The target is a glutaredoxin family protein from an Actinomycetales bacterium, possibly a single domain of it.

Target sequence: MVDESATQDAAAGEDVRIVLYTREDCHLCDVAFAIVEQVSLETGDEFIAVDIDYYPELRERFSDDVPVLAVDGRLVARWRFTAEMLRAALGRE

Starting nanobody, numbered sequentially along the chain: QVQLVESGGGSVQAGGSLRLSCAASGYTSSIQRIAWFRQAPGKGDERVAVISVRTGLTNYADSVKGRFTISQDNAKNTVYLQMNSLKPEDTALYYCASRELYPTDGRYTNWGQGTQVTVSS

Computed backbone of the complex, before any changes:
């Protein structure tokens, strides 16, 4: 048996399609979180939020850009976006 | 680690009401959502209600919409399920589960033991 961190059926892209990169004390991040939660609850698509300040490489990459929205591993928006933009990125128009 | 304890189950006549409580303890600041699930005899698990702890947004299964209300009291780290106009088909083991912001898979990782609701005609 191989100890795997993921299987084909549990691939992160299929189970968790949405990643929101955020930080604490960020008003735009709070607004983005509410948009992503709303869409996620409506469509059933899963998301995670990632606090970039716990990861030095993410902090260096995204500090001027948070909130950053990624769908299916692709960066689709930063700072401000709408529920409609997220639905379109998910293919849920 | 988050621990969840349900209470408030019991027996009630059809048309009646019950309020369930889901008390959370431990590292509760990491909780994204709390949901109520139910398991009736001969049926699979059904997520009947969910609340986003940070935003207050909610969602309901069609089978309970308009009759059940999920709410929270963040000062008490407790989520409630108000169940009105109960029907015999609402009879089930009800349990709550929490989902955290920062696991990578988005799954519900903490589960309560459940509280029985029995609705008699």
């Amino acid at each position: 048996m191989v100890d795997e961190s993921a299987t084909q059926d549990a691939a992160a892209g299929e189970d968790v399609r949405i990643v929101l990169y955020t930080r604490e004390d960020c008003h735009l991040c709070d607004v983005a979180f509410a948009i992503v939660e709303q869409v996620s609850l409506e469509t059933g698509d899963e998301f995670i939020a990632v606090d970039i300040d716990y990861y030095p490489e993410l902090r260096e990459r995204f500090s001027d850009d948070v909130p950053v929205l990624a769908v299916d591993g692709r960066l689709v928006a930063r700072w401000r976006f709408t529920a409609e933009m997220l639905r379109a990125a998910l293919g849920r128009e | 680690q988050v621990q969840l304890v349900e209470s408030g189950g019991g027996s009630v006549q059809a048309g009646g009401s019950l309020r369930l409580s889901c008390a959370a303890s431990g590292y509760t600041s990491s909780i994204q959502r709390i949901a109520w699930f139910r398991q009736a005899p001969g049926k699979g698990d059904e997520r009947v209600a969910v609340i986003s702890v940070r935003t207050g947004l909610t969602n309901y299964a069609d089978s309970v919409k308009g009759r059940f209300t999920i709410s929270q009291d963040n000062a008490k780290n407790t989520v409630y399920l108000q169940m009105n106009s109960l029907k015999p088909e609402d009879t089930a083991l009800y349990y709550c589960a929490s989902r955290e912001l920062y696991p990578t898979d988005g799954r519900y990782t903490n589960w309560g033991q459940g509280t029985q609701v029995t609705v008699s005609s």

Every structure and binding effect described here is a computed prediction, not a measurement.

Would you expect Arg99→His, in the binder's CDR3, to destabilise the complex?

Result: Yes, the predicted complex is far less stable. Arg99 forms a salt bridge with target Glu46 and a hydrogen bond to the backbone of target Phe47. With histidine, no reliable binding position emerges. Shorter and mostly uncharged, it probably cannot do either job.

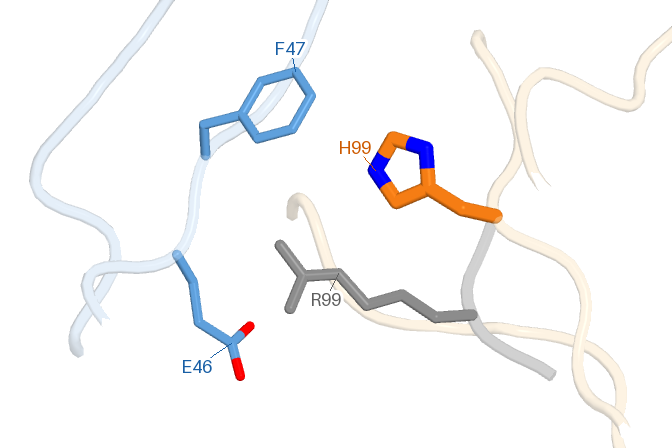
Arg99→His beside target Glu46 and Phe47, with the old side chain gray, the new one orange and target residues blue. Throughout, dashed lines are the polar contacts of just the one model drawn; the text counts only contacts that most of the models share.

Can Arg99→Lys with Thr104→Pro, both in CDR3, be regarded as beneficial?

Result: Yes, predicted binding improves. Lysine, long and positive like arginine, keeps both interactions at position 99. Thr104 only grazes target Ile48, whereas proline's nonpolar ring rests against Ile48 and Val50 on a target strand.

The binder also shifts: its Arg33 gains packing against target Glu37 and its framework Arg47 pairs with target Glu46, while its Tyr102 leaves target Ala49 and Val50. Neither change can be credited alone, and this candidate becomes the working design.

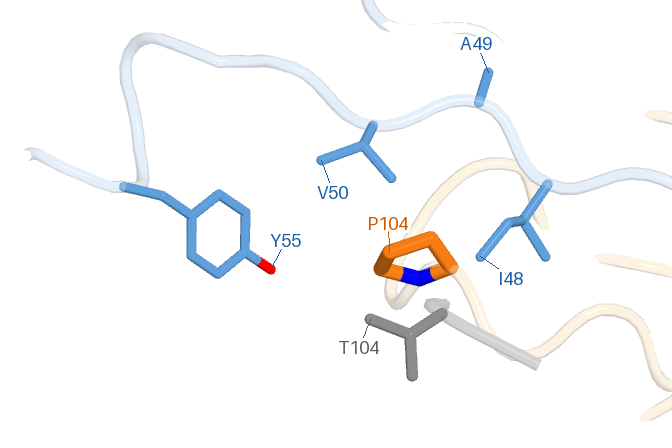
Thr104→Pro near target Ile48, Ala49, Val50 and Tyr55, with the old binder laid onto the new pose.

Could Gln32→Met in CDR1, together with Arg54→Tyr in CDR2, boost affinity?

Result: No, predicted binding falls sharply. Gln32 hydrogen-bonds to Glu37 on a target helix, while Arg54 pairs with Asp30 and lies against Phe33 on the same helix. The candidate has no dependable pose. Methionine lacks the amide and tyrosine lacks the charge, so either could be responsible.

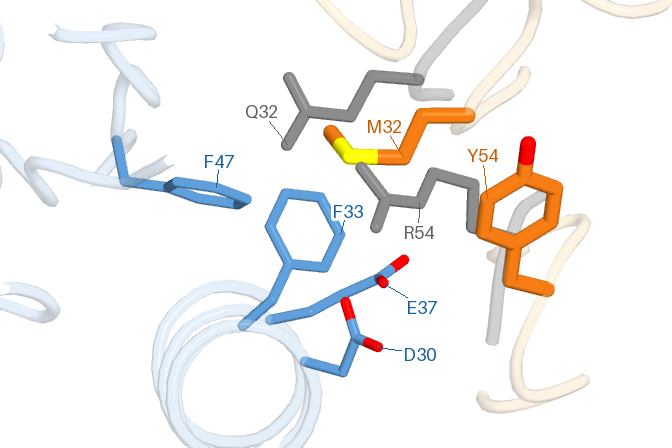
Gln32→Met and Arg54→Tyr with target Asp30, Phe33, Glu37 and Phe47.

Would you expect Arg54→Gly, plus Tyr108→Asp in CDR3, to destabilise the complex?

Result: Yes, the modelled complex is severely destabilised, and its arrangement becomes uncertain. Glycine has no side chain to offer target Asp30 or Phe33. Tyr108 has no consistent target contact, but aspartate there could disturb the loop or add an unwelcome charge near an acidic target.

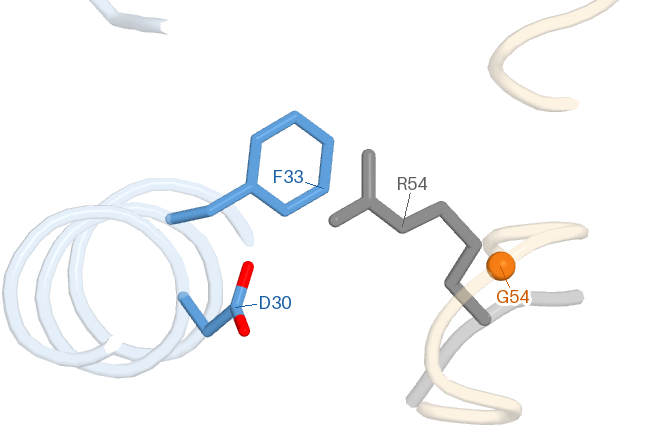
Arg54→Gly with target Asp30 and Phe33.

Can Tyr102→Thr, in CDR3, be regarded as helpful for engaging the target?

Result: No, it is predicted to make little difference. Tyr102 only brushes target Asp51 in the working design, so there is probably little to lose when threonine makes no lasting contact. The binder shifts and its Arg47 loses the salt bridge to target Glu46, at no evident cost. Tyrosine stays.

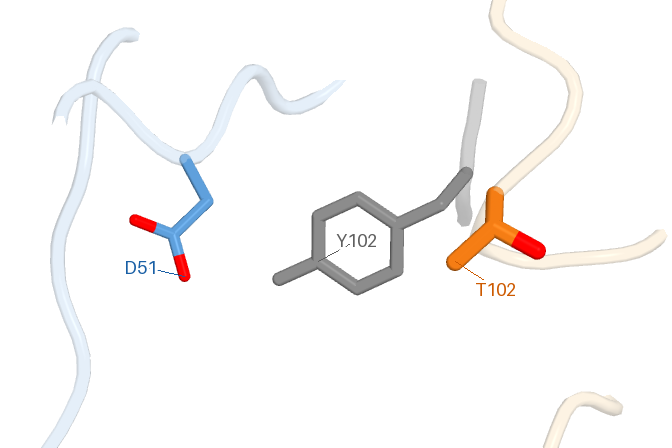
Tyr102→Thr near target Asp51.

Could Gln32→Phe, combined with Pro104→Thr, strengthen binding?

Result: No, binding is expected to be much weaker, and the binder cannot be placed with confidence. Phenylalanine cannot supply glutamine's hydrogen bond to target Glu37, and the reversal at 104 removes the proline resting on target Ile48 and Val50. Both candidates that replace Gln32 fare badly, though each carries a second change.

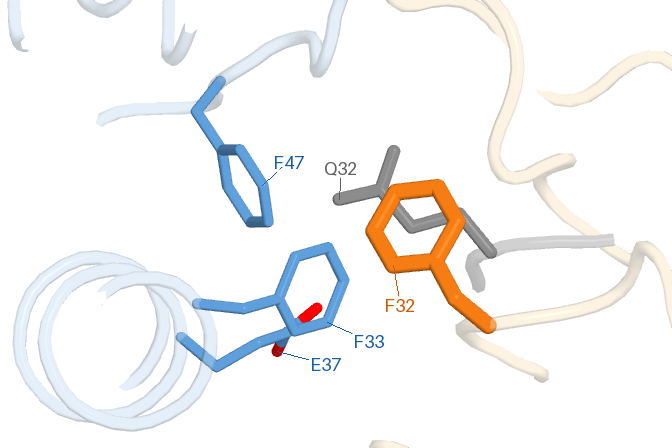
Gln32→Phe with target Phe33, Glu37 and Phe47.

Would you expect Arg54→Leu, with Leu101→Ile in CDR3, to destabilise the complex?

Result: Yes, predicted stability plainly drops. Leu54 keeps arginine's contact with target Phe33 but cannot pair with Asp30. Leu101 also lies against Phe33, whereas isoleucine, branched closer to the backbone, leaves that ring and only skims target Ala49. The lost charge, the lost packing or both may account for the decline.

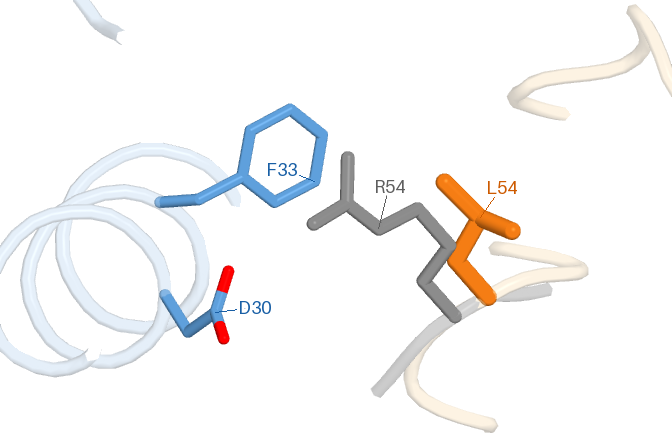
Arg54→Leu with target Asp30 and Phe33.

Can Thr55→Lys, in CDR2, be regarded as beneficial?

Result: No, it is predicted to be highly detrimental. Thr55 nestles against Phe33, Ala34 and Glu37 on the target helix, and the lysine version finds no convincing fit. A positive charge might seem attractive near Glu37, but this spot probably has room only for a compact side chain.

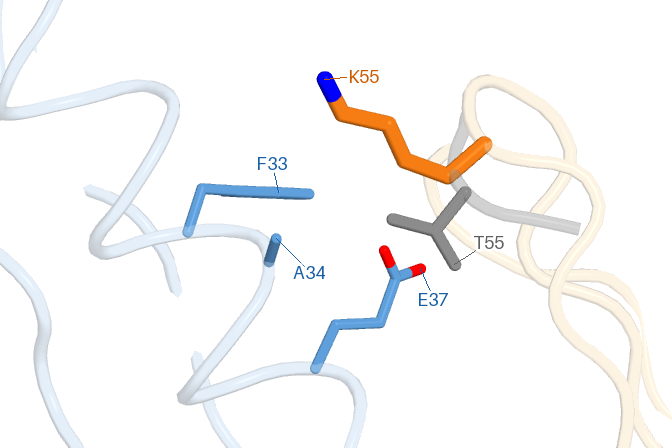
Thr55→Lys with target Phe33, Ala34 and Glu37.

Could Arg33→Tyr in CDR1, along with Tyr102→Arg, boost affinity?

Result: No, computed binding is far poorer, with no trustworthy pose. Arg33 forms salt bridges with target Glu37 and Glu46, hydrogen-bonds to Ser40, and lies against Glu37 and Leu41. A neutral ring cannot reproduce that network. Tyr102 has only a glancing contact with target Asp51, so position 33 is the likelier cause, though the pair does not prove it.

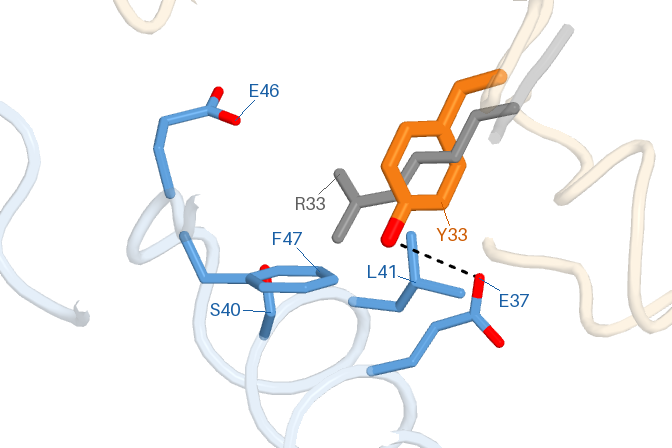
Arg33→Tyr with target Glu37, Ser40, Leu41, Glu46 and Phe47.

Would you expect Asp105→Thr, in CDR3, to destabilise the complex?

Result: No, the complex is predicted to be more stable. Both residues make only faint contact with target Val16 and Ile48, so the contacts do not explain the gain. Shedding a negative charge near an acidic target may help. Thr105 joins the working design.

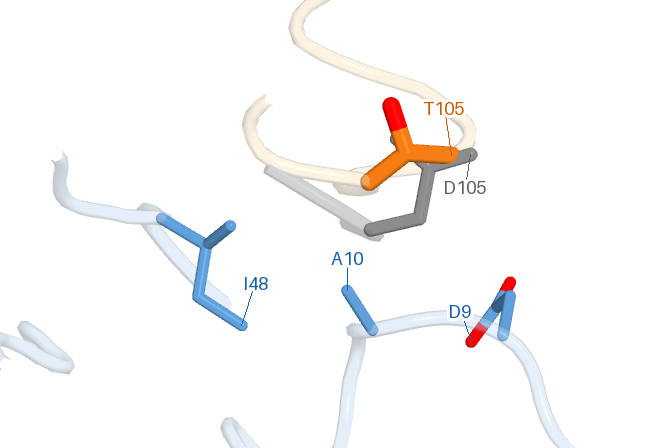
Asp105→Thr near target Asp9, Ala10 and Ile48.

Can Pro103→Ser, in CDR3, be regarded as beneficial?

Result: No, predicted binding stays about level. Pro103 has no regular target contact, and serine just reaches target Ile48. The binder's Tyr102 gains a hydrogen bond to target Glu24 and packing against Ala49 and Val50, but its Pro104 loses Ile48. These effects may cancel, and the change is not kept.

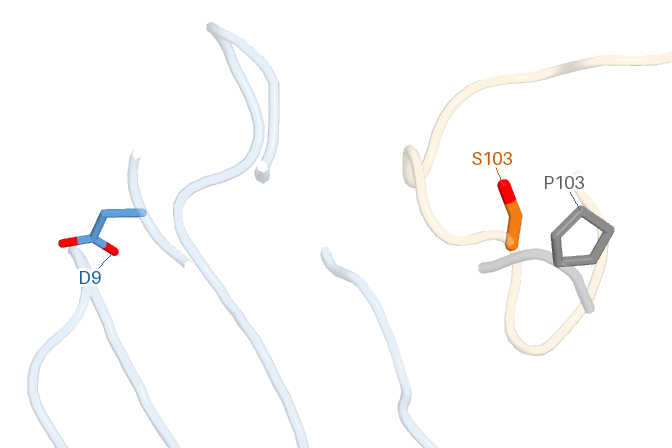
Pro103→Ser near target Asp9.

Could Arg33→Ser together with Arg54→Asp tighten binding?

Result: No, the prediction is a steep loss, with no credible docking position. Serine is too short and lacks the charge to bridge target Glu37 and Glu46. Aspartate puts a negative charge where arginine paired with target Asp30, which probably turns attraction into repulsion.

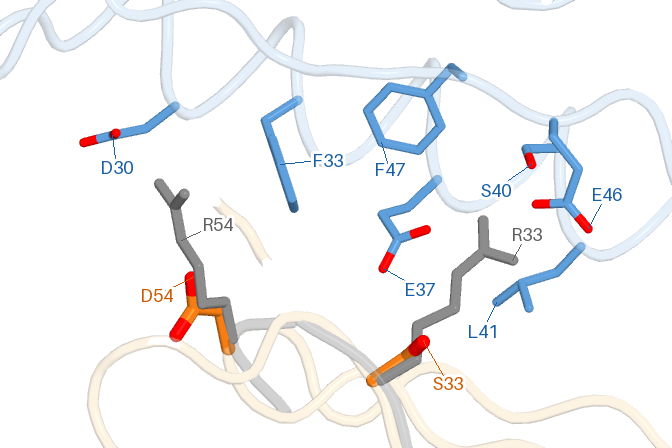
Arg33→Ser and Arg54→Asp laid onto the earlier design's pose, with target Asp30, Phe33, Glu37, Ser40, Leu41 and Glu46.

Would you expect Arg33→Gly on its own to destabilise the complex?

Result: Yes, predicted stability collapses, and the binder has no well-defined placement. Glycine removes the side chain that links target Glu37, Glu46, Ser40 and Leu41. This candidate isolates position 33, and suggests that losing this arginine could also be enough to explain the tyrosine and serine outcomes.

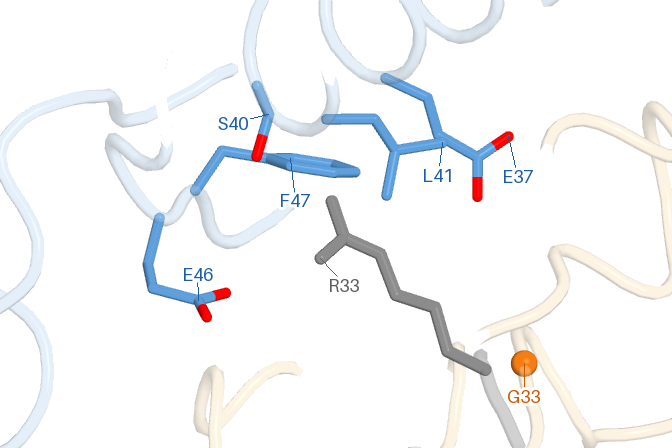
Arg33→Gly with target Glu37, Ser40, Leu41, Glu46 and Phe47.

Can Val53→Thr in CDR2, with Gly106→Ala in CDR3, be regarded as beneficial?

Result: Yes, predicted engagement improves. Neither residue at 53 holds a contact with the target. Gly106 lightly touches target Val16, Glu46, Phe47 and Ile48, while alanine settles against Glu46 and makes a backbone hydrogen bond to Glu14. The binder's Thr105 also bonds to Glu14, and its Pro104 regains contact with target Val50.

Alanine's methyl group may steady the loop, but a contribution from Thr53 cannot be excluded. Both changes enter the working design.

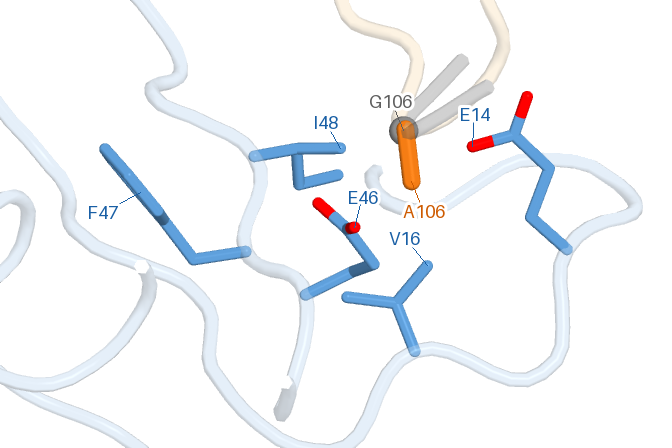
Gly106→Ala with target Glu14, Val16, Glu46, Phe47 and Ile48.

Could Glu100→Asp, in CDR3, boost affinity?

Result: No, predicted binding is greatly reduced. Neither side chain keeps a contact with the target, and the only loss is between binder Pro104 and target Val50. That hardly explains so large a drop. The shorter side chain may support the shape of CDR3 less well.

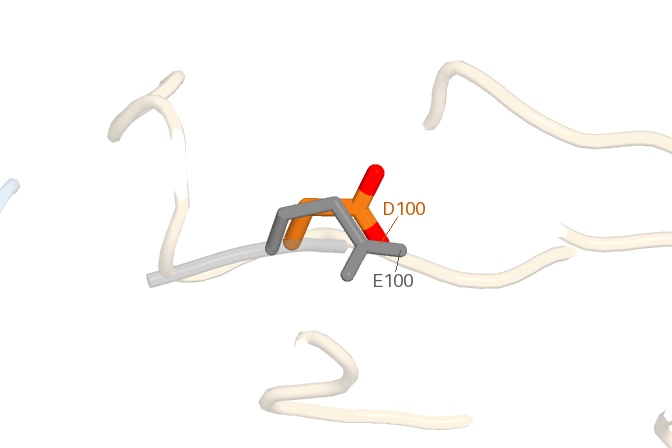
Glu100→Asp, with no target residue close enough to draw.

Would you expect Pro103→Ser to destabilise the complex, now that Thr53 and Ala106 are present?

Result: No, the modelled complex is stabilised. Where proline has no steady contact, serine lightly meets target Ile48 and Ala49. The binder's Tyr102 now lies against target Ala49, Val50 and Asp51, while its Pro104 gives up Ile48 and Val50 and its Ala106 loses the bond to Glu14.

A more flexible backbone may let the tyrosine settle onto the strand. The same change was neutral earlier, so its value appears to depend on the surrounding sequence. This time it is kept.

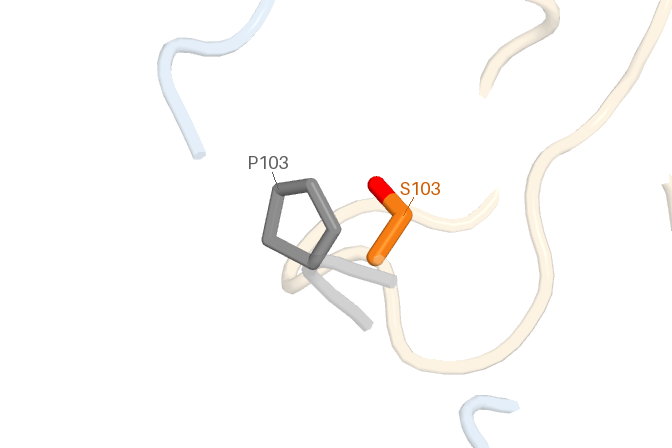
Pro103→Ser, with the old binder laid onto the new pose and no target residue close enough to draw.

This candidate is the best overall, with a confidently modelled interface and far better predicted binding than the start. It carries Val53→Thr, Arg99→Lys, Pro103→Ser, Thr104→Pro, Asp105→Thr and Gly106→Ala.

Final sequence: QVQLVESGGGSVQAGGSLRLSCAASGYTSSIQRIAWFRQAPGKGDERVAVISTRTGLTNYADSVKGRFTISQDNAKNTVYLQMNSLKPEDTALYYCASKELYSPTARYTNWGQGTQVTVSS

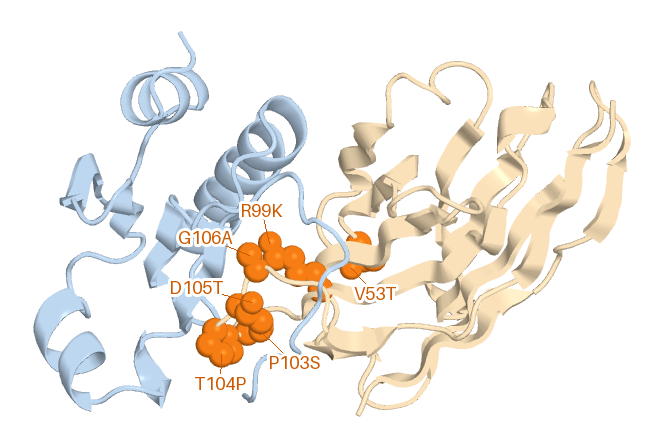
The whole final complex, with the target pale blue, the binder pale orange and side chains that differ from the start as orange spheres.

For this target, the predictions favor long, positive side chains facing its glutamates. Binder Arg33 bridges target Glu37 and Glu46, and binder Lys99 and Arg47 also pair with Glu46. Arginine or lysine suits position 99, while histidine does not.

Along the target helix, the predictions favor close packing with well-placed hydrogen bonds. Binder Gln32 and Ser52 bond to Glu37, a compact Thr55 fits beside Ala34, Leu57 meets Glu37 and Gln38, and Val50 and Asn59 cover Leu41. Binder Arg54 and Leu101 lie against target Phe33. Every candidate replacing Arg54 fares worse, but always with another change, and its salt bridge to Asp30 is absent from the final model.

CDR3 offers the most room for adjustment. The favored loop lays Tyr102 across target Thr22, Ala49, Val50 and Asp51, followed by small, uncharged residues at 103 to 106. The predictions argue against removing Arg33, putting lysine at 55, keeping aspartate at 105, or shortening Glu100, which matters despite having no steady contact with the target.